The binder covers a patch on a carrier domain-containing protein from Yersiniaceae, where a helix with both greasy and acidic side chains lies beside a mostly hydrophobic stretch of loops and short helical turns. It is a 94-residue minibinder that meets this surface with its first and fourth helices. All structures and effects described here come from computation, not from experiment.

The target sequence: MALLSLDALTEIIRHYFISSDKSLPEAFNVDTDLFSSGLLDSLNTVEFVIYLEETLNKEIHIGDFSISAIKNINSVYDSYILEQAEG

The starting binder: SRRRRRLFHRILRFVLRYVLSKTDDPEIRRRLREAYRNKDVEAFVSITKPYMKNVNVSDDARLMVDLSLETAIYVKKLLEEEEGEGGGEEEENN

In silico complex, binder last:
């Protein structure tokens, strides 16, 4: 499987929030802060992480977890797609 | 709902996997596996919270465990409310 592109990841995450009955901000992009935008909160953060595990076919270990890794789509890409490919 | 039940189980497994990776204590491992098998969130929390106070972990790992346990409690409560809506005296259990 080819490396997932940033654009493909963006569409995956967009679909996740729309499917969860969230309204996307008008300027939703790779730098949108998922917490301050209201898309992520204390009630759905864990569900999102579990969704990422399943969707990216990758174990996300609590011991290595950083909340900054899911701050925005760029951070998800850097943490779970680029770092895996370069490592 | 089936979706909520699946999420509940996945959250418990997410935390179970972490705690089992951190401890070799056979009693903690046994009790936690039993709580997971029974989907007993209260037992699961009662084992995990004291354990987490006694380990040196990052702030973000501690936050994720706390969020996971709180979310599991919340989702379990919603599942119990769904089952209570299903009827009278036979609504307890699951």
């Amino acid at each position: 499987m080819a490396l997932l592109s940033l654009d493909a990841l963006t569409e995956i995450i967009r679909h996740y929030f729309i499917s969860s009955d969230k309204s996307l901000p008008e300027a939703f992009n790779v730098d949108t802060d998922l917490f301050s935008s209201g898309l992520l909160d204390s009630l759905n953060t864990v569900e999102f992480v579990i969704y990422l595990e399943e969707t990216l076919n990758k174990e996300i270990h609590i011991g290595d977890f950083s909340i900054s890794a899911i701050k925005n789509i760029n951070s998800v890409y850097d943490s779970y797609i680029l770092e895996q490919a370069e490592g | 709902s089936r979706r909520r039940r699946r999420l509940f189980h996945r959250i418990l497994r997410f935390v179970l996997r972490y705690v089992l990776s951190k401890t070799d204590d056979p009693e903690i491992r046994r009790r936690l596996r039993e709580a997971y098998r029974n989907k007993d969130v209260e037992a699961f929390v009662s084992i995990t919270k004291p354990y987490m106070k006694n380990v040196n972990v990052s702030d973000d790992a501690r936050l994720m465990v706390d969020l996971s346990l709180e979310t599991a409690i919340y989702v379990k409560k919603l599942l119990e409310e769904e089952e209570g809506e299903g009827g009278g005296e036979e609504e307890e259990n699951n």

At the outset, the binder's helix 1 lies across the target's Val46, Ile50 and Ile62, with arginines reaching to the target's Glu53 and Glu54. Helix 4 covers the target's Ser42, Thr45, Val46 and much of the stretch from Ile62 to Ile67. Every change is made in the binder, starting from the running best.

Round 1 makes Tyr36Lys in helix 2, where the tyrosine has no lasting contact with the target. The variant comes out ahead in the prediction and becomes the running best. The lysine makes no lasting contact either, so the interface offers no direct explanation, though extra positive charge may suit an acidic target.

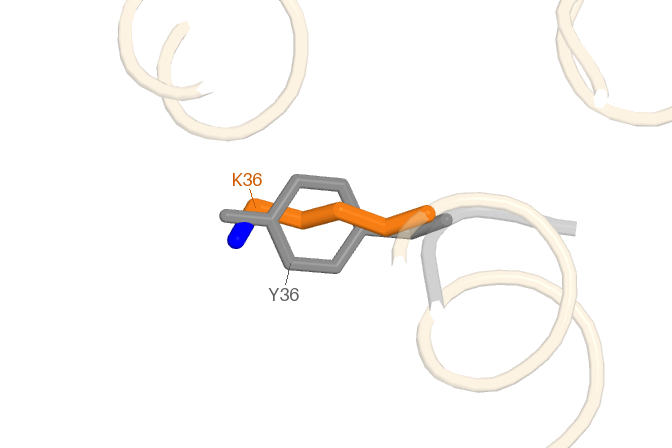
Tyr36Lys, with the old side chain gray and the new one orange; target residues, blue in these close-ups, are too distant to appear here. Throughout, dashed lines are the polar contacts of just the one model drawn; a bond that most other predictions lack is treated as absent in the text.

Round 2 combines Asp60Ser, Ala61Ser and Thr71Val in helix 4. Asp60 lies against the target's Phe65, Ser66 and Ile67 and hydrogen-bonds to the Ile67 backbone, Ala61 rests on Ile62, and Thr71 grazes Ser42, Leu43 and Val46. The set is expected to reduce affinity sharply and is dropped. Val71 settles onto the target's Val46, but the serines hardly reach the target and the backbone hydrogen bond is gone. Packing is also lost on the target's Thr45, Ile50 and Glu53. A loosened start of helix 4 is the likely cause, although the changes cannot be separated.

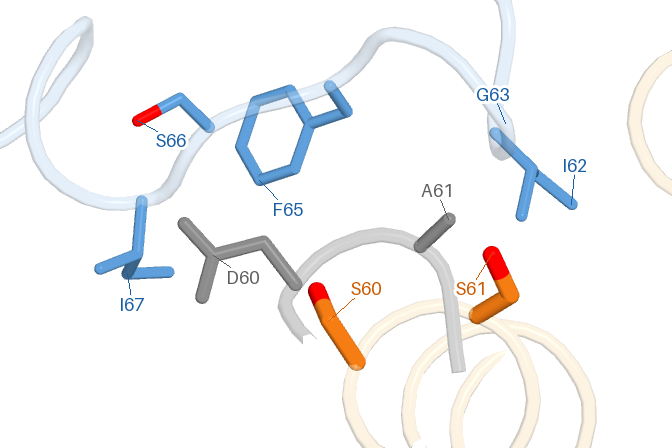
Asp60Ser and Ala61Ser beside the target's Ile62, Gly63, Phe65, Ser66 and Ile67.

Round 3 tries Arg6Tyr, replacing a helix 1 arginine that forms a salt bridge with the target's Glu54. The prediction is essentially level, so Arg6 stays. The tyrosine leans on Glu54 and hydrogen-bonds to it, while the binder's Phe14 picks up the target's Val46. Apparently a neutral donor can stand in for the charge here.

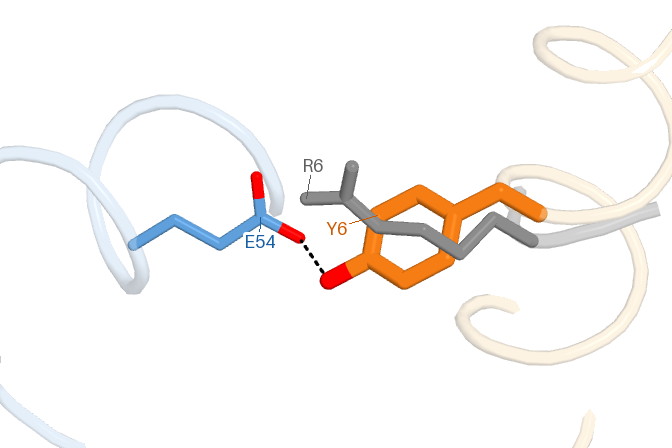
Arg6Tyr next to the target's Glu54.

In round 4 the change is Ile11Lys, at a helix 1 residue nestled against the target's Val46 and Ile50. It comes out far behind in the prediction and is discarded. No reliable bound arrangement emerges, probably because the lysine would bury a charge among hydrocarbon side chains that cannot compensate for its lost water.

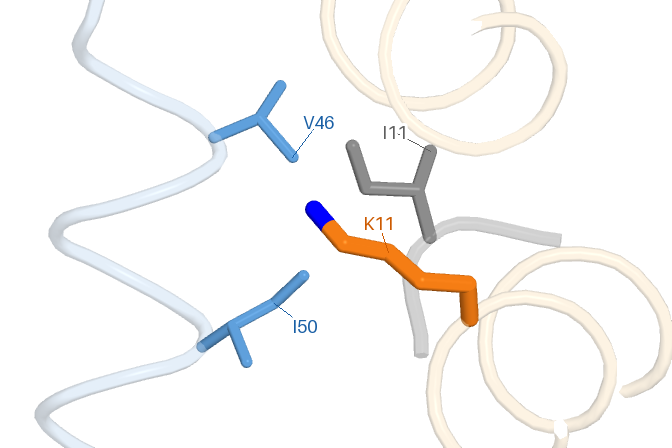
Ile11Lys with the target's Val46 and Ile50.

Round 5 brings Arg6His, Arg10Tyr and Arg17Asn together. Arg6 pairs with the target's Glu54, and Arg10 lies over Ile50 and Glu54 while bridging to Glu53 and Glu54. Arg17 pairs with Glu53 and Glu59 and hydrogen-bonds to the Ile60 backbone. A large drop in affinity is predicted, and the arginines are kept. His6 and Tyr10 still hydrogen-bond to the target's Glu54 and Glu53, respectively, and Tyr10 retains the packing, but Asn17 loses touch and the binder's Phe14 leaves the target's Val49. Giving up Arg6 alone was tolerated, so the cost plausibly lies at positions 10 and 17 or in the combined loss of charge.

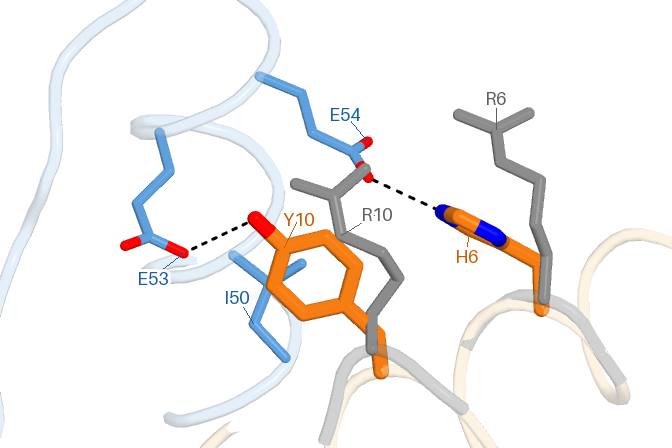
Arg10Tyr and Arg6His facing the target's Ile50, Glu53 and Glu54.

Round 6 tests Val65Gln in helix 4, where the valine sits against the target's Ile62. This is expected to reduce affinity greatly, and the valine remains. The complex can no longer be modelled with confidence. A polar amide is presumably a poor neighbour for the isoleucine, and it may also disturb the binder's own packing.

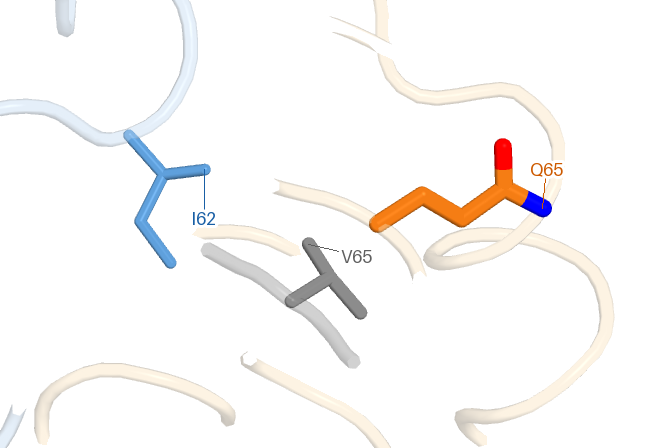
Val65Gln, superimposed on the earlier design's pose, near the target's Ile62.

Round 7 makes Ser68Asp, one turn along, where the small serine contacts the target's Val46. The variant falls far behind in the prediction and is set aside. Its placement on the target is uncertain, so the reason is only an inference: a carboxylate would be pressed against a greasy side chain, on a target that is already negative.

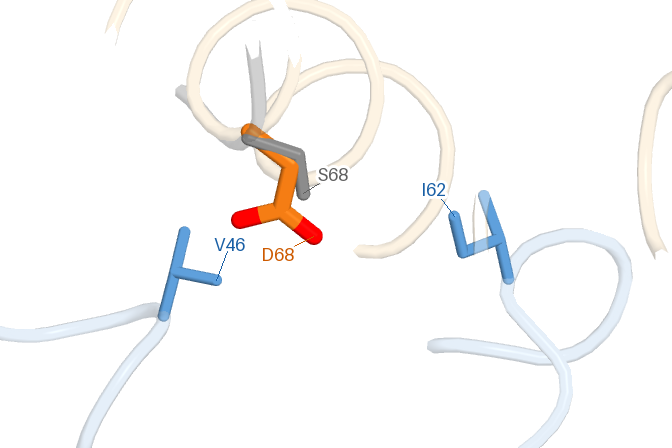
Ser68Asp, overlaid on the earlier design's pose, with the target's Val46 and Ile62.

Round 8 combines Phe14Arg, Tyr18Phe and Thr23Ser. Phe14 rests on the target's Val49, Glu53 and Ile62, Tyr18 covers Ile62 and Gly63, and Thr23 is in a loop with no lasting target contact. Together they are expected to enhance affinity, and all three enter the running best. Arg14 lies along the target's Ile50, Glu53 and Ile62, forms a salt bridge with Glu53 and hydrogen-bonds to the Ile60 backbone. Phe18 keeps the tyrosine's contacts, and Ser23 stays clear. The binder's Leu63 gains the target's Ile67, while Ile11 loses Ile50 and Arg17 gives up its bridge to Glu53. Arginine's hydrocarbon stem and charged tip seem suited to this boundary between greasy and acidic surface, but shedding the tyrosine hydroxyl could matter too, and no change can be credited individually.

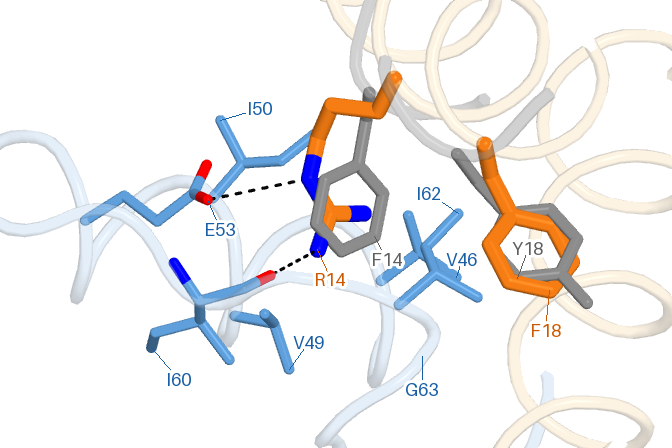
Phe14Arg and Tyr18Phe among the target's Val49, Ile50, Glu53, Ile60, Ile62 and Gly63.

Round 9 applies Arg14Asp, Phe18Trp and Leu63Phe. Arg14 has the contacts just described, Phe18 covers the target's Ile62 and Gly63, and Leu63 touches Ile67. The prediction puts this variant far behind, and it goes no further. The larger rings keep their predecessors' partners, but Asp14 now sits close to the target's Glu53, like charge against like. Contacts shift along helix 4, and the binder's Arg6 loses its salt bridge. Repulsion is the most obvious suspect, though added bulk may contribute.

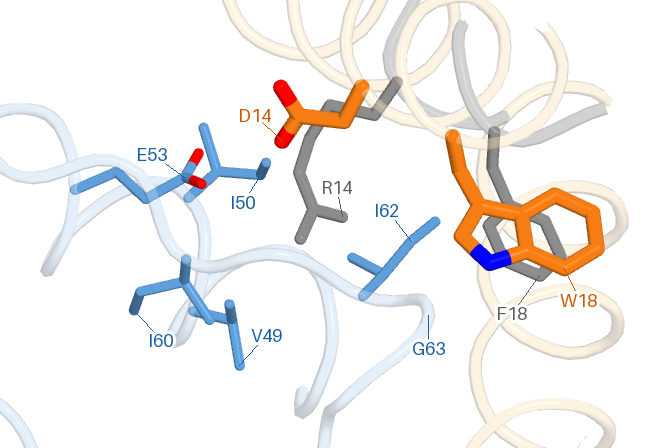
Arg14Asp and Phe18Trp by the target's Ile50, Glu53, Ile60, Ile62 and Gly63.

Round 10 groups Arg14Pro, Phe18Tyr and Asp60Ala. Arg14 and Phe18 flank the target's Ile62, and Asp60 holds the stretch from Phe65 to Ile67. Predicted affinity falls steeply, and none of the changes is adopted. No trustworthy docking is found. Tyrosine at 18 was compatible with the starting interface, so suspicion falls on the proline, which cannot donate a helical backbone hydrogen bond, and on the loss of Asp60.

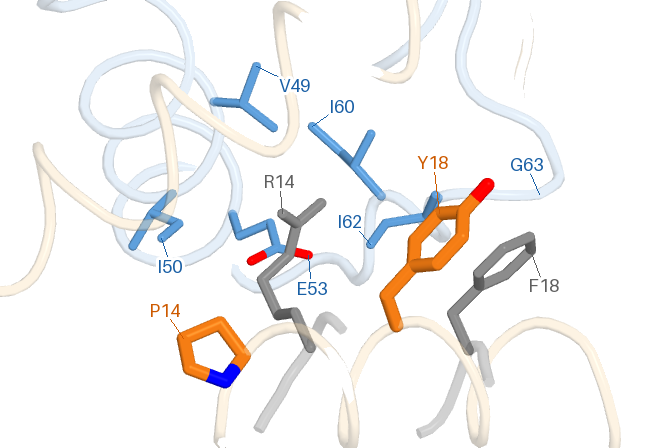
Arg14Pro and Phe18Tyr, placed on the earlier design's pose, with the target's Ile50, Glu53, Ile62 and Gly63.

Round 11 makes Arg10Lys, Arg14Phe and Lys39Gly. Arg10 lies on the target's Ile50 and pairs with Glu53 and Glu54, Arg14 spans Ile50, Glu53 and Ile62, and Lys39 is a loop residue without steady target contact. Expected affinity is about unchanged, and the running best stands. Lys10 keeps Ile50 and the bridge to Glu54, Gly39 stays clear, and Phe14 spreads over the target's Val46, Val49, Ile50, Glu53 and Ile62. The binder's Arg17 takes over the Glu53 bridge and the Ile60 backbone bond, while Arg6 and Leu63 lose their partners. A ring at 14 with an arginine at 17 looks like an alternative way to satisfy the same surface.

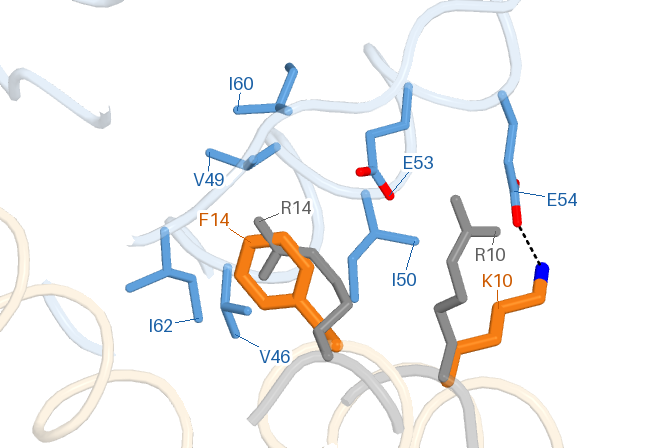
Arg14Phe and Arg10Lys against the target's Val46, Val49, Ile50, Glu53, Glu54 and Ile62.

Round 12 joins Leu7Lys, Arg14Phe and Met64Ser. Leu7 leans on the target's Glu47, Arg14 reaches across Ile50, Glu53 and Ile62, and Met64 lies against Ile62 and Phe65. This combination comes out far behind in the prediction and is abandoned. The modelling yields no dependable complex. Because Phe14 has been tolerated, the likelier cause is the loss of hydrophobic side chains at 64, at 7 or at both.

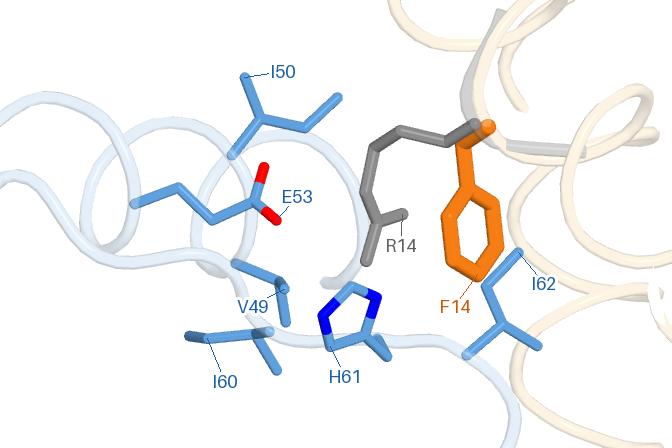
Arg14Phe, set on the earlier design's pose, near the target's Val49, Ile50, Glu53 and Ile62.

Round 13 makes Asn56Thr, at a loop position that does not steadily touch the target. The two designs are about even in the prediction, and Asn56 is retained. The threonine also stays out of the interface, which fits the neutral result.

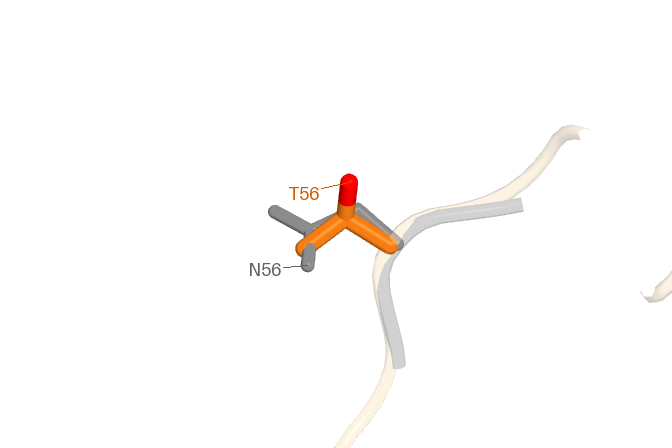
Asn56Thr, with no target residue near enough to be drawn.

Round 14 takes Arg10Lys by itself, replacing the arginine that crosses the target's Ile50 to reach Glu53 and Glu54. Predicted affinity hardly moves, so Arg10 stays. The lysine still covers Ile50 and pairs with Glu53. A long stem with a positive tip appears sufficient here.

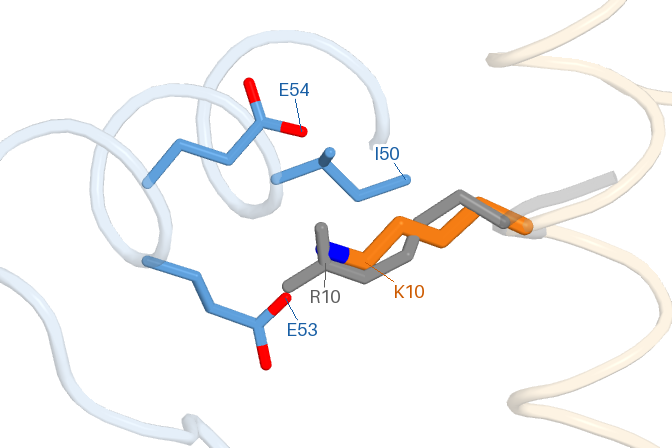
Arg10Lys with the target's Ile50, Glu53 and Glu54.

Round 15 combines Arg3Ile, Val65Trp and Thr71Lys. Arg3 has no lasting target contact, Val65 now only brushes the target's Ile62, and Thr71 rests on Val46. The variant is expected to reduce affinity and is not taken forward. Ile3 stays clear and Trp65 likewise just brushes Ile62, while Lys71 trades Val46 for a salt bridge with the target's Glu47 and a hydrogen bond to the Leu43 backbone. The binder's Ala61 slips from Ile62 to Gly63, and Leu63 leaves Ile67. The new polar contacts may not repay the lost packing, perhaps because the bulky tryptophan shifts helix 4.

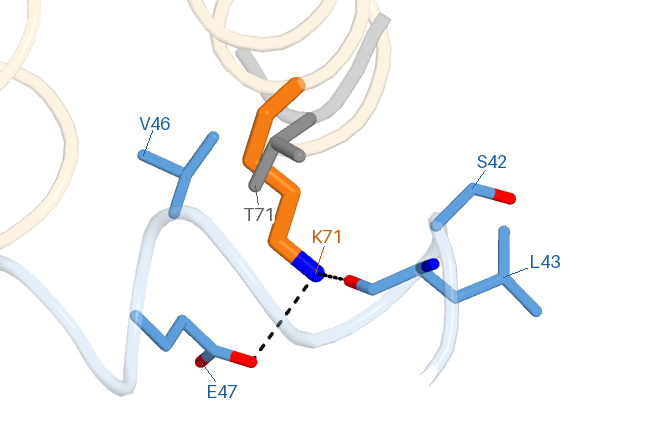
Thr71Lys beside the target's Ser42, Leu43, Val46 and Glu47.

Round 16 tests Leu7Ala, shortening the side chain that leans on the target's Glu47. It comes out behind in the prediction, and the leucine is kept. Alanine scarcely reaches the glutamate, which suggests that nonpolar packing is useful even against a charged residue's side chain.

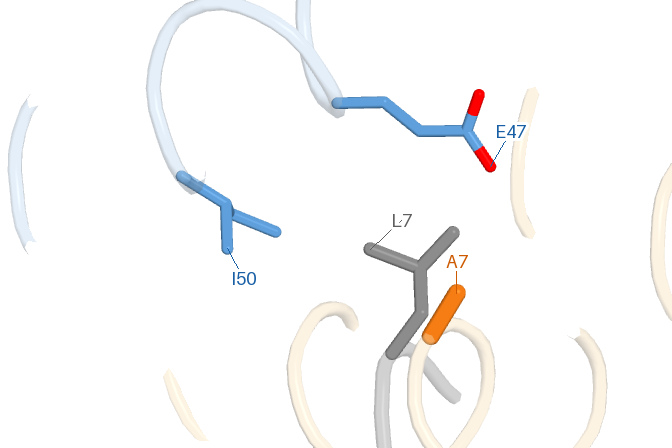
Leu7Ala near the target's Glu47 and Ile50.

Round 17 makes Arg10Lys, Arg14Phe and Asp24Ser. Both arginines lie on the target's Ile50 and pair with Glu53, with Arg10 also reaching Glu54 and Arg14 reaching Ile62 and the Ile60 backbone; Asp24 is in a loop without steady target contact. The prediction is roughly a tie, leaving the running best in place. As in round 11, Lys10 pairs with Glu54, Phe14 covers the greasy patch, and Arg17 takes up Glu53 and the Ile60 backbone. Ser24 stays clear, while Arg6 loses its bridge and Asp60 loses the target's Phe65. The repeated tie suggests that round 8's gain need not come from Arg14 itself.

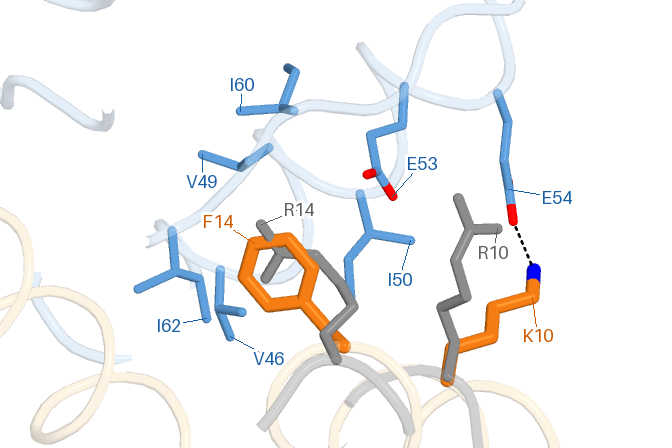
Arg14Phe and Arg10Lys over the target's Val46, Val49, Ile50, Glu53, Glu54 and Ile62.

The overall best is the design from round 8, carrying Phe14Arg, Tyr18Phe, Thr23Ser and Tyr36Lys. It comes out far ahead of the starting binder in the prediction, and its interface is modelled with confidence.

Its sequence: SRRRRRLFHRILRRVLRFVLSKSDDPEIRRRLREAKRNKDVEAFVSITKPYMKNVNVSDDARLMVDLSLETAIYVKKLLEEEEGEGGGEEEENN

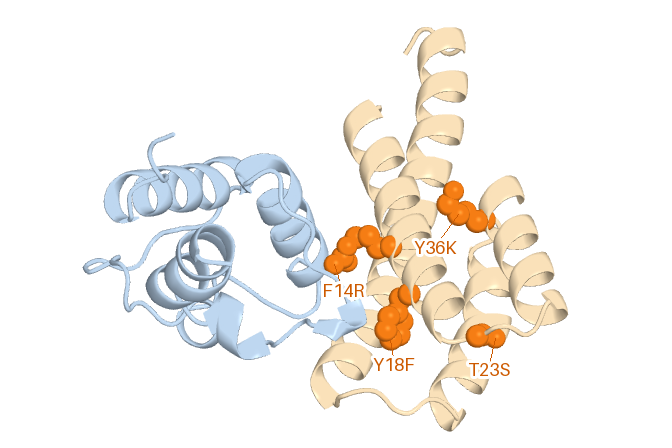
The whole final complex, with the target pale blue, the binder pale orange and the side chains that differ from the start as orange spheres.

For this target, the predictions favor a hydrophobic centre with a positive rim. The target's Val46, Ile50 and Ile62 are best met by nonpolar side chains at binder positions 11 and 65 and a small, uncharged one at 68. Leu7 should stay against the target's Glu47. On the less direct evidence of combined changes, an aromatic ring at 18, Ala61 and Met64 suit the region around the target's Ile62, and Asp60 is worth keeping for its bond to the Ile67 backbone.

Facing the target's Glu53, Glu54 and Glu59, the predictions favor long, basic side chains: arginine or lysine at binder position 10 and arginine at 17, with room for tyrosine at 6. Position 14 accepts either arginine or phenylalanine. They disfavor charged or amide groups in the greasy centre and, judging from combined changes, an acid beside the target's Glu53, proline in helix 1, and stripping the rim of its positive charge.